A minibinder against a universal stress protein from Burkholderiales

The surface covered on this universal stress protein from Burkholderiales centered on its last β-strand, whose backbone was available for pairing. On one side lay a largely nonpolar patch formed by a helix and the amino terminus; on the other lay a loop bearing leucines and arginines. The 90-residue minibinder set its first strand along the target's strand and its third helix over the patch. All structures and binding outcomes described here were computed, not measured.

Target sequence: MFKHILVPVDGSKTSMLAVSKAAALAKTFGSAVTAVSVIDPYPFTGVGADFVYGQAQYAHAAAAQANAALDAARNAMTEAGVPVSTVVGEGQPVHDGILRAQQSAGADLIVMGSHGRRGLQRLVLGSVTQRVLGAVHVPVLVVRD

Starting binder: QEEEEIVLALYNPKQGLRMEVDPEDNSVIFEDKDGDVKVYDIDELAGLSLEEIADMLSSVFDENMDEEDVEFFAAFIEFILDEIEEEEQQ

Modelled complex:
């Protein structure tokens, strides 16, 4: 049943909640986990000199943030005794990177965090999560605070 | 410290279906593709056999579920019950 779990991470509190729940699932079912941090390689829509400098500063910060998020996920999985791989993915839009990572890892479940509203609209999801749900062919567990 | 209020929602793309667990209300919520909602107490789900879970899911979603989907939801229900027990003991 849950043989291989993909966990998108971006360093947010919500993504780390998803990591925690994926670790618990993997311990219960003996799953392997792949943590993926997806970088948008082309976030700017402009041209010119500001684009060149902005891209270099963005690339450095994005790599540092991705590695920090992946390190945190790896530590959590290792502490839980769960086999883990980490991958830096690229996608424009970001949900495409998640989809490619799911396919490449052969994951049969995605566990991802999402910000959502509480109250009358209990299932209001973030845009990346909604786009993933509209495109994947495997189950998705969404973890919300 | 506020890890106690995590809401878990499972989406199955084959049926476009949602299952949500709210531990504060001790409930499991199913929503079908039409937006119809059915609510069960978590304790009602404890101890159900696979056949009983299959019957429940068929009733909730108004369709027969294949065996693989029943086993998937059953495994997830068991995981949720175990998670709630661990939190209450801490």
């Amino acid at each position: 049943m849950f043989k291989h779990i993909l966990v998108p991470v971006d360093g947010s509190k919500t993504s780390m909640l998803a990591v925690s729940k994926a670790a618990a699932l993997a311990k219960t079912f003996g799953s392997a986990v792949t943590a993926v941090s997806v970088i948008d390689p082309y976030p700017f829509t402009g041209v010119g000199a500001d684009f060149v400098y902005g891209q270099a500063q963005y690339a450095h910060a994005a790599a540092a943030q991705a590695n920090a998020a992946l390190d945190a996920a790896r530590n959590a999985m290792t502490e839980a005794g769960v086999p883990v791989s980490t991958v830096v993915g690229e996608g424009q839009p970001v949900h495409d990177g998640i989809l490619r990572a799911q396919q490449s890892a052969g994951a049969d479940l995605i566990v991802m965090g999402s910000h959502g509203r509480r109250g009358l609209q209990r299932l209001v999801l973030g845009s990346v999560t909604q786009r993933v749900l509209g495109a994947v062919h495997v189950p998705v567990l969404v973890v919300r605070d | 410290q506020e890890e106690e209020e995590i809401v878990l929602a499972l989406y199955n793309p084959k049926q476009g279906l949602r299952m949500e667990v709210d531990p504060e209300d001790n409930s499991v919520i199913f929503e079908d593709k039409d937006g119809d909602v059915k609510v069960y107490d978590i304790d009602e789900l404890a101890g159900l056999s696979l056949e009983e879970i299959a019957d429940m899911l068929s009733s909730v979603f108004d369709e027969n579920m294949d065996e693989e989907d029943v086993e998937f939801f059953a495994a997830f229900i068991e995981f949720i019950l175990d998670e709630i027990e661990e939190e209450e003991q801490q």

Each mutant was compared with the parent sequence, meaning the best design up to that point.

The first mutant combined R18K and A75T. Binder R18, in the second strand, had grazed target L123, and A75, in the third helix, had rested on target F29. Predicted association was on par with the parent sequence, which was retained. The lysine made no lasting contact, while the threonine kept target F29 and added M1, suggesting room for a slightly larger side chain.

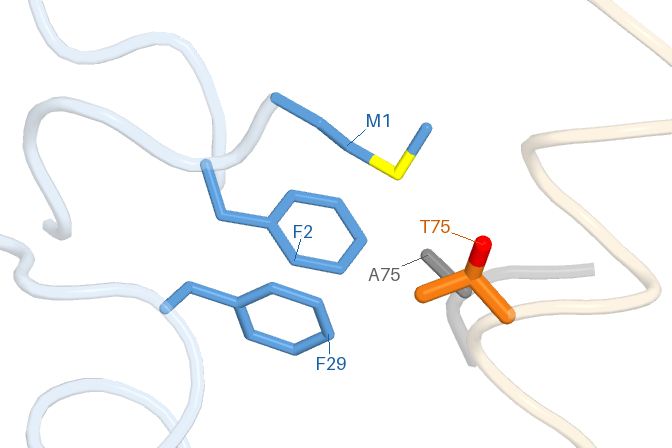
A75T beside target M1, F2 and F29, with the old side chain gray, the new one orange and target residues blue. These views use one predicted model apiece and draw its polar contacts as dashes; the text goes by what most predictions agree on, which may be fewer bonds.

V7T and F76D altered a strand valine that paired with the backbone of target R144 and a helix phenylalanine that lay against target L141. The pair was predicted to be severely detrimental and was dropped. No reliable pose emerged. Placing a charge against a nonpolar surface was a plausible cause, although the substitutions were not separated.

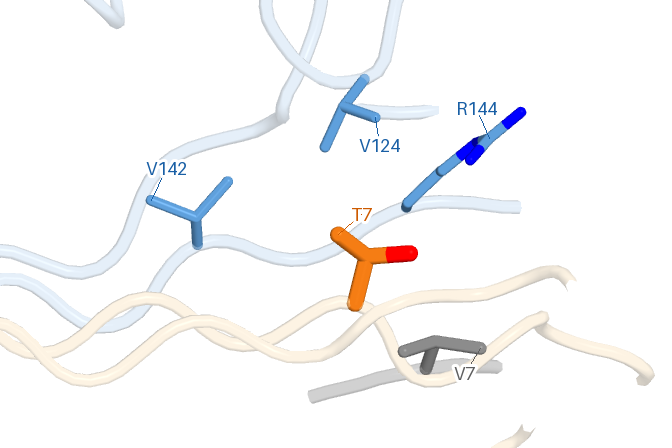
V7T with target V124, V142 and R144.

A75F and F79N changed the third helix, where A75 had met target F29 and F79 had covered target A24, L25 and F29. Modelled binding deteriorated, and the parent sequence stood. The mutant could not be placed with confidence. Asparagine would cover the nonpolar patch poorly, and a ring one turn away might have failed to compensate or caused crowding.

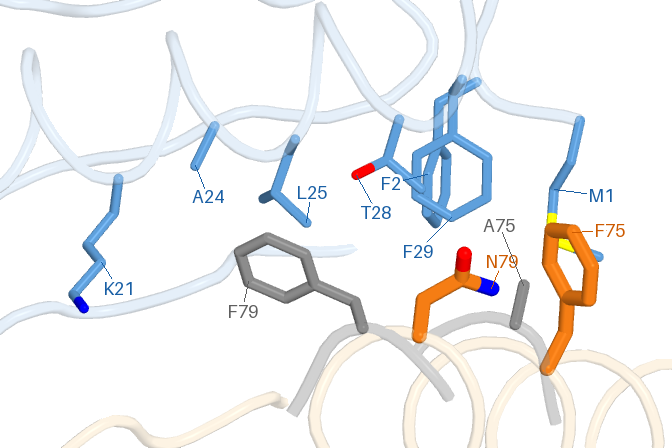
F79N and A75F among target residues including A24, L25, T28 and F29.

Y11F came with E71G. Binder Y11, in the first strand, had touched target L123, L133 and V142, while helix residue E71 had brushed target M1. This mutant was expected to grip about the same and was not kept. The phenylalanine preserved the backbone bond to target V140 and traded target L123 for L125, and binder P13 gained target V136. The tyrosine hydroxyl appeared dispensable.

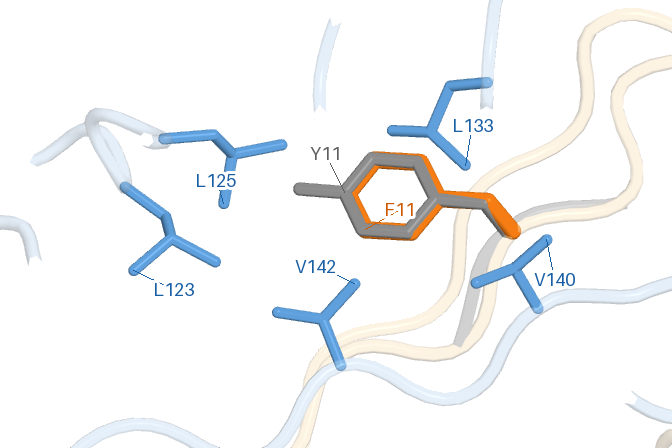
Y11F with target L123, L125, L133, V140 and V142.

I6L and L10T replaced a loop isoleucine lying on target L17 and K21 and a strand leucine lying on target L141. The computed effect on binding was negative, and neither was carried forward. With no dependable pose, the cause remained open: threonine offers less nonpolar surface, but the altered branching at binder position 6 could also have mattered.

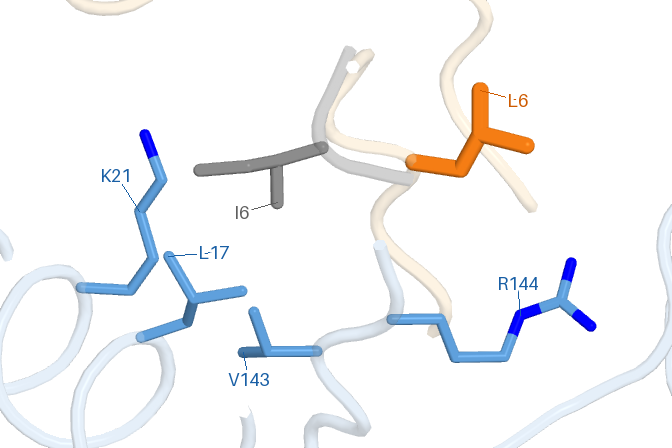
I6L, laid onto the parent's pose, with target L17, K21, V143 and R144.

V7A shortened the side chain against target R144, and E71K reversed a charge that skimmed target M1. Predicted association matched that of the parent sequence, which stayed. The alanine still touched target R144 and bonded to its backbone, the lysine had no steady partner, and binder I6 lost target L17. Strand pairing, being a main-chain interaction, evidently did not require valine.

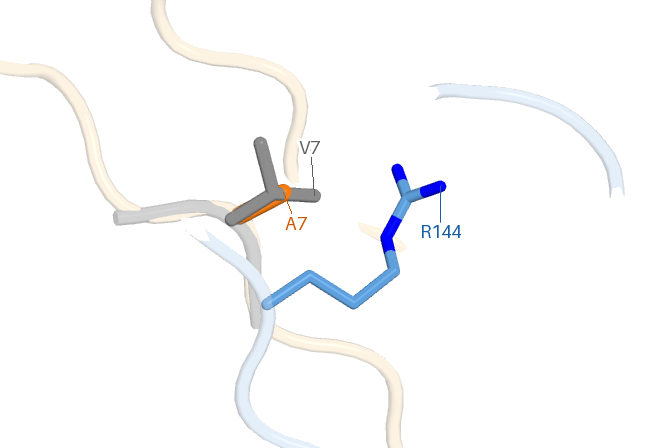
V7A beside target R144.

E5I and F72D replaced a loop glutamate salt-bridged to target R118 and a helix ring nestled against target M1, F2 and P139. The pair was predicted to be neutral and was not adopted. The isoleucine only grazed target R144 and D145, and the aspartate target M1 and F2. The contacts did not explain why these losses were tolerated.

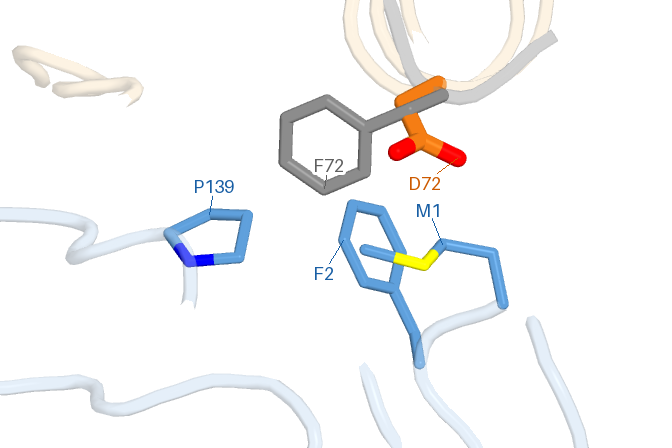
F72D with target M1, F2 and P139.

A9I was paired with I80A. Binder A9 had hydrogen-bonded to target V142, backbone to backbone, whereas I80, in the third helix, had no regular target contact. Predicted binding improved greatly, and this mutant became the parent sequence. The new isoleucine kept the backbone bond, and binder I6 gained target D145, a small difference for so large an effect. A β-branched residue may have steadied the pairing strand, or I80A may have adjusted the binder's own packing; neither could be credited alone.

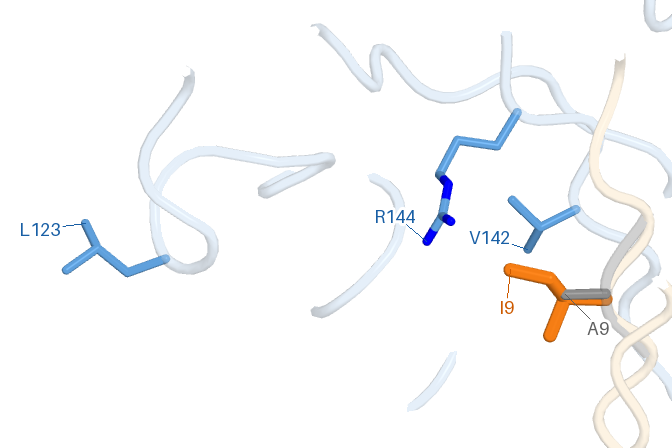
A9I with target L123, V142 and R144.

I6V and F79W followed. Binder I6 now touched target L17, K21 and D145, and F79 touched target A24 and L25. The mutant was predicted to grip better, and both substitutions entered the parent sequence. The valine met target L17 and V143, while the tryptophan spread over target K21, A24, L25, T28 and F29. Its broader ring probably helped by covering more of the target helix, even as binder E83 lost its salt bridge to target K21, though the valine may have contributed.

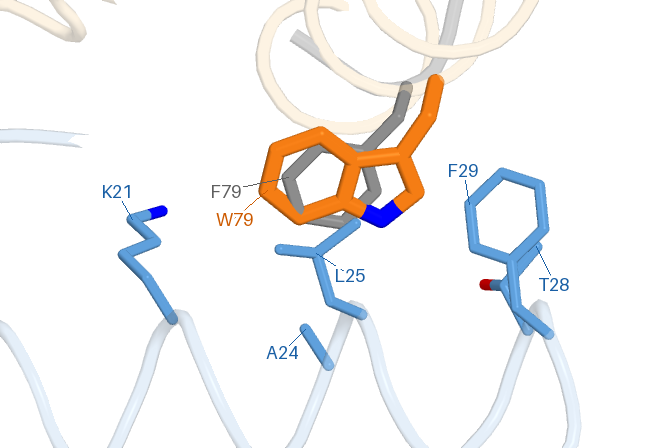
F79W with target K21, A24, L25, T28 and F29.

R18W and W79A put a tryptophan at a strand position then free of steady target contact and removed the one spanning the target helix. The computed effect was strongly negative, and the mutant was discarded. Binder W18 reached target L133, but A79 retained only target F29, and binder Y11 lost target V142. As with the earlier asparagine, binder position 79 seemed to need a large nonpolar face.

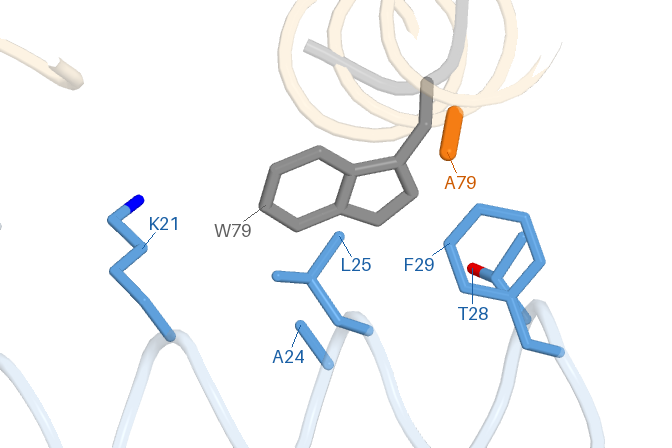
W79A with target K21, A24, L25, T28 and F29.

P13W and D22Y replaced a loop proline fitted against target V136, H137 and V138 and a second-strand aspartate salt-bridged to target R118. Predicted association was heavily disfavored, leaving the parent sequence in place. No trustworthy pose was obtained. Tryptophan might have disturbed a turn shaped by proline, and tyrosine could not have supplied the lost charge.

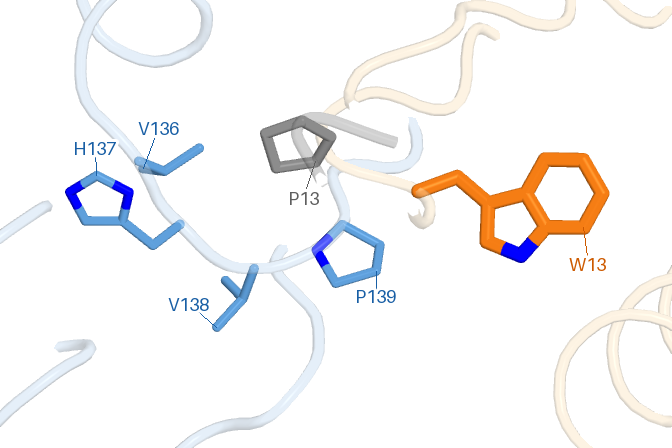
P13W, laid onto the parent's pose, with target V136, H137, V138 and P139.

V7Q and F76L revisited the binder residues facing target R144 and L141, respectively. The pair was likely detrimental to binding, by prediction, and was set aside. The glutamine added a hydrogen bond to target R144, while the leucine touched target F2 instead of L141. Binder W79 gained target L141, and binder E83 regained its bridge to target K21. These additions apparently did not make up for the missing ring, although glutamine could have carried its own cost.

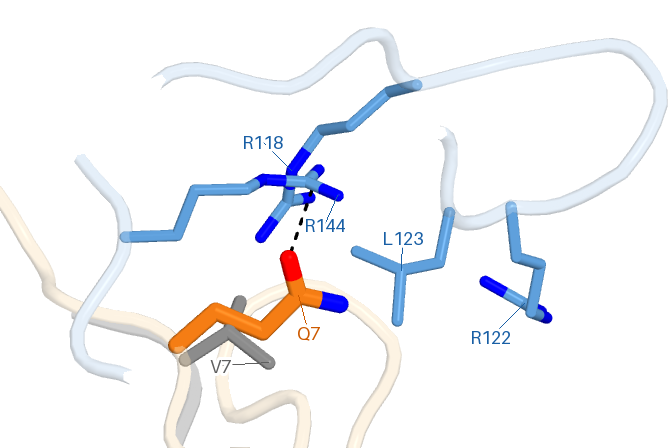
V7Q with target R118, R122, L123 and R144.

E4W and E24Q removed two loop charges, which had formed salt bridges with target K13 and R118, respectively. Modelled binding persisted essentially unchanged, and the parent sequence was kept. The tryptophan brushed target K21, which binder V6 now also touched, and the glutamine found no steady partner. Such bridges may be worth little where water competes for the charges.

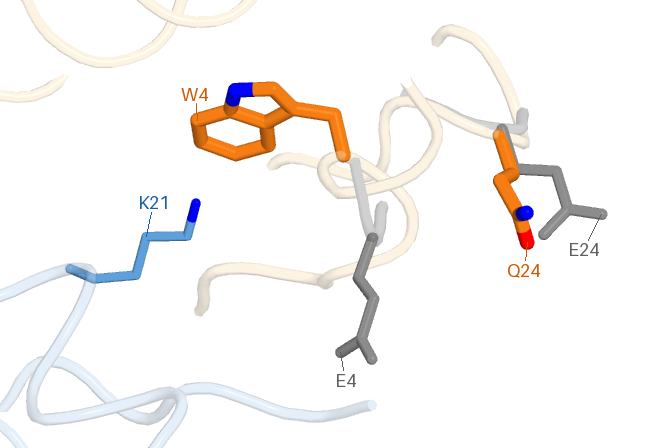
E4W and E24Q with target K21, the parent laid onto the mutant's pose.

E2P and E3F changed two glutamates near the binder's amino terminus, neither in sustained contact with the target. The mutant was expected to grip better and became the parent sequence. The proline grazed target K21, and the phenylalanine lay on target K21 and A24. Binder W79 gained a hydrogen bond to target T28, and binder F72 reached target L109; target K21 gained binder V6 but lost binder W79 and E87. The new ring plausibly extended the nonpolar cover of the target helix, with proline perhaps stiffening the tail.

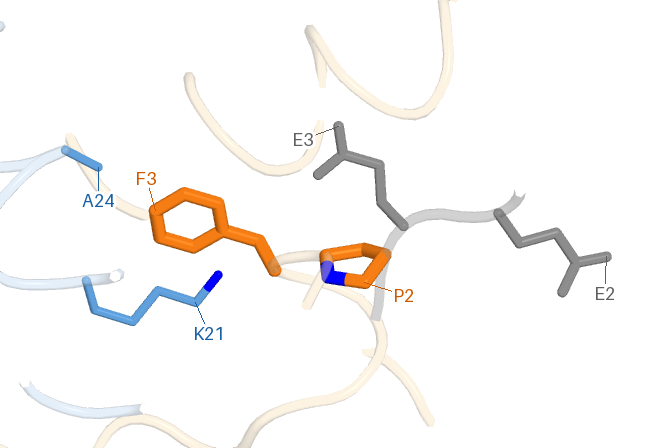
E3F and E2P with target K21 and A24, the parent laid onto the mutant's pose.

K33S, at a loop position without steady target contact, accompanied F76L, at the ring resting on target L141. The predicted effect was negative, and neither was retained. The leucine again left target L141, touching target F2 and L25, and binder A75 gained target F2. Two setbacks with different companions pointed to F76L as the likely cause.

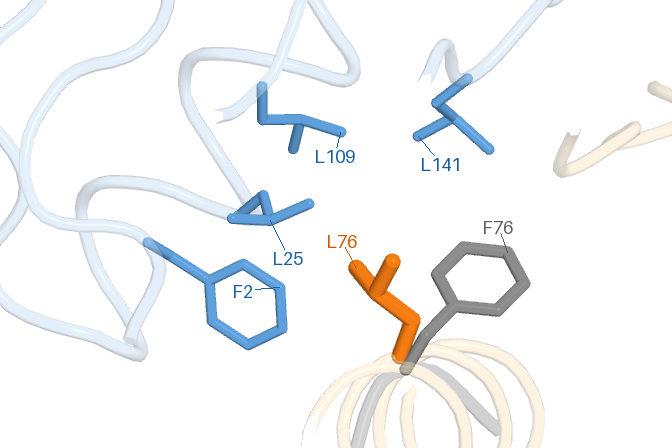
F76L with target F2, L25, L109 and L141.

E5M and F76Y altered a loop glutamate that by then only skimmed target D145 and the same ring on target L141. Computed association was on par with the parent sequence, which remained. The tyrosine held target L141 and added F2. Among other shifts, binder F72 traded target L109 and P139 for F29. Set against leucine and aspartate, this suggested that binder position 76 needed an aromatic ring and tolerated a hydroxyl.

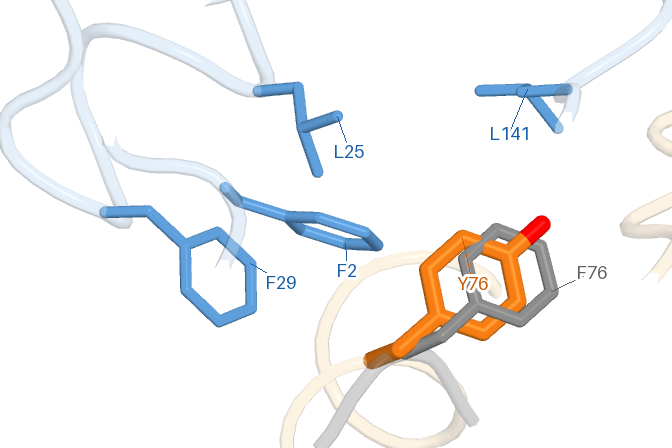
F76Y with target F2, L25, F29 and L141.

F3L and L8I replaced the tail ring on target K21 and A24 and a strand leucine on target V143. The pair was predicted to be strongly detrimental and was rejected. Binder L3 made no lasting contact, I8 touched target L141 instead of V143, and binder F72 lost target L109. The result fitted a role for the ring at position 3, but changed branching in the strand could also have been responsible.

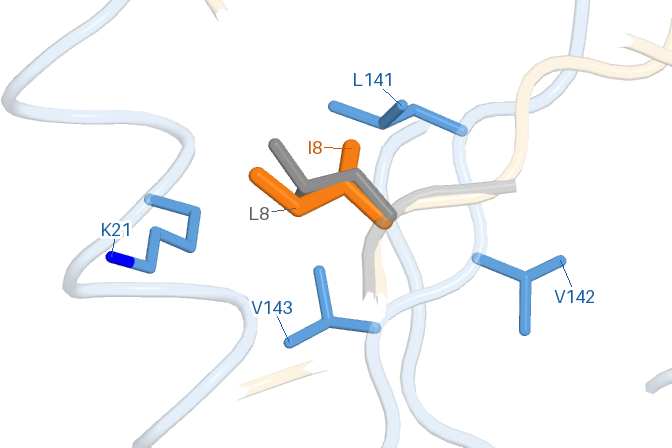
L8I with target K21, L141, V142 and V143.

The best design overall carried E2P, E3F, I6V, A9I, F79W and I80A. Its interface was modelled with confidence, and its predicted binding was far better than that of the starting binder.

Final binder: QPFEEVVLILYNPKQGLRMEVDPEDNSVIFEDKDGDVKVYDIDELAGLSLEEIADMLSSVFDENMDEEDVEFFAAFIEWALDEIEEEEQQ

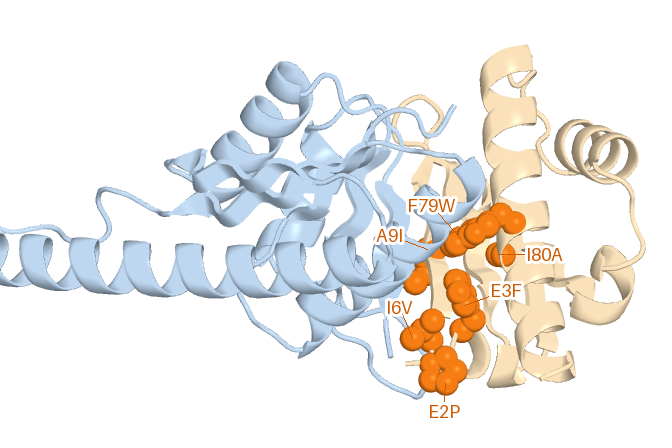
The whole final complex, with the target pale blue, the binder pale orange and the side chains that differ from the start as orange spheres.

The predictions favored a binder strand that paired through positions 7, 9 and 11 with the backbone of target R144, V142 and V140. Nonpolar side chains accompanied it: valine at 6, leucines at 8 and 10, isoleucine at 9 (introduced together with alanine at 80), tyrosine or phenylalanine at 11, and proline at 13. Over the neighboring patch they favored aromatic rings, with phenylalanine or tyrosine at binder position 76 against target L141, tryptophan at 79 across target A24, L25, T28 and F29, and phenylalanine at 3 against target K21 and A24.

Several peripheral salt bridges, and even the ring at binder position 72, could be given up at little predicted cost. Since substitutions came in pairs, the cautions remained inferences, but the predictions argued against small or polar residues at binder position 79, nonaromatic ones at 76 or 3, changes to the strand leucines, and a bulky residue at 13 combined with loss of the aspartate at 22.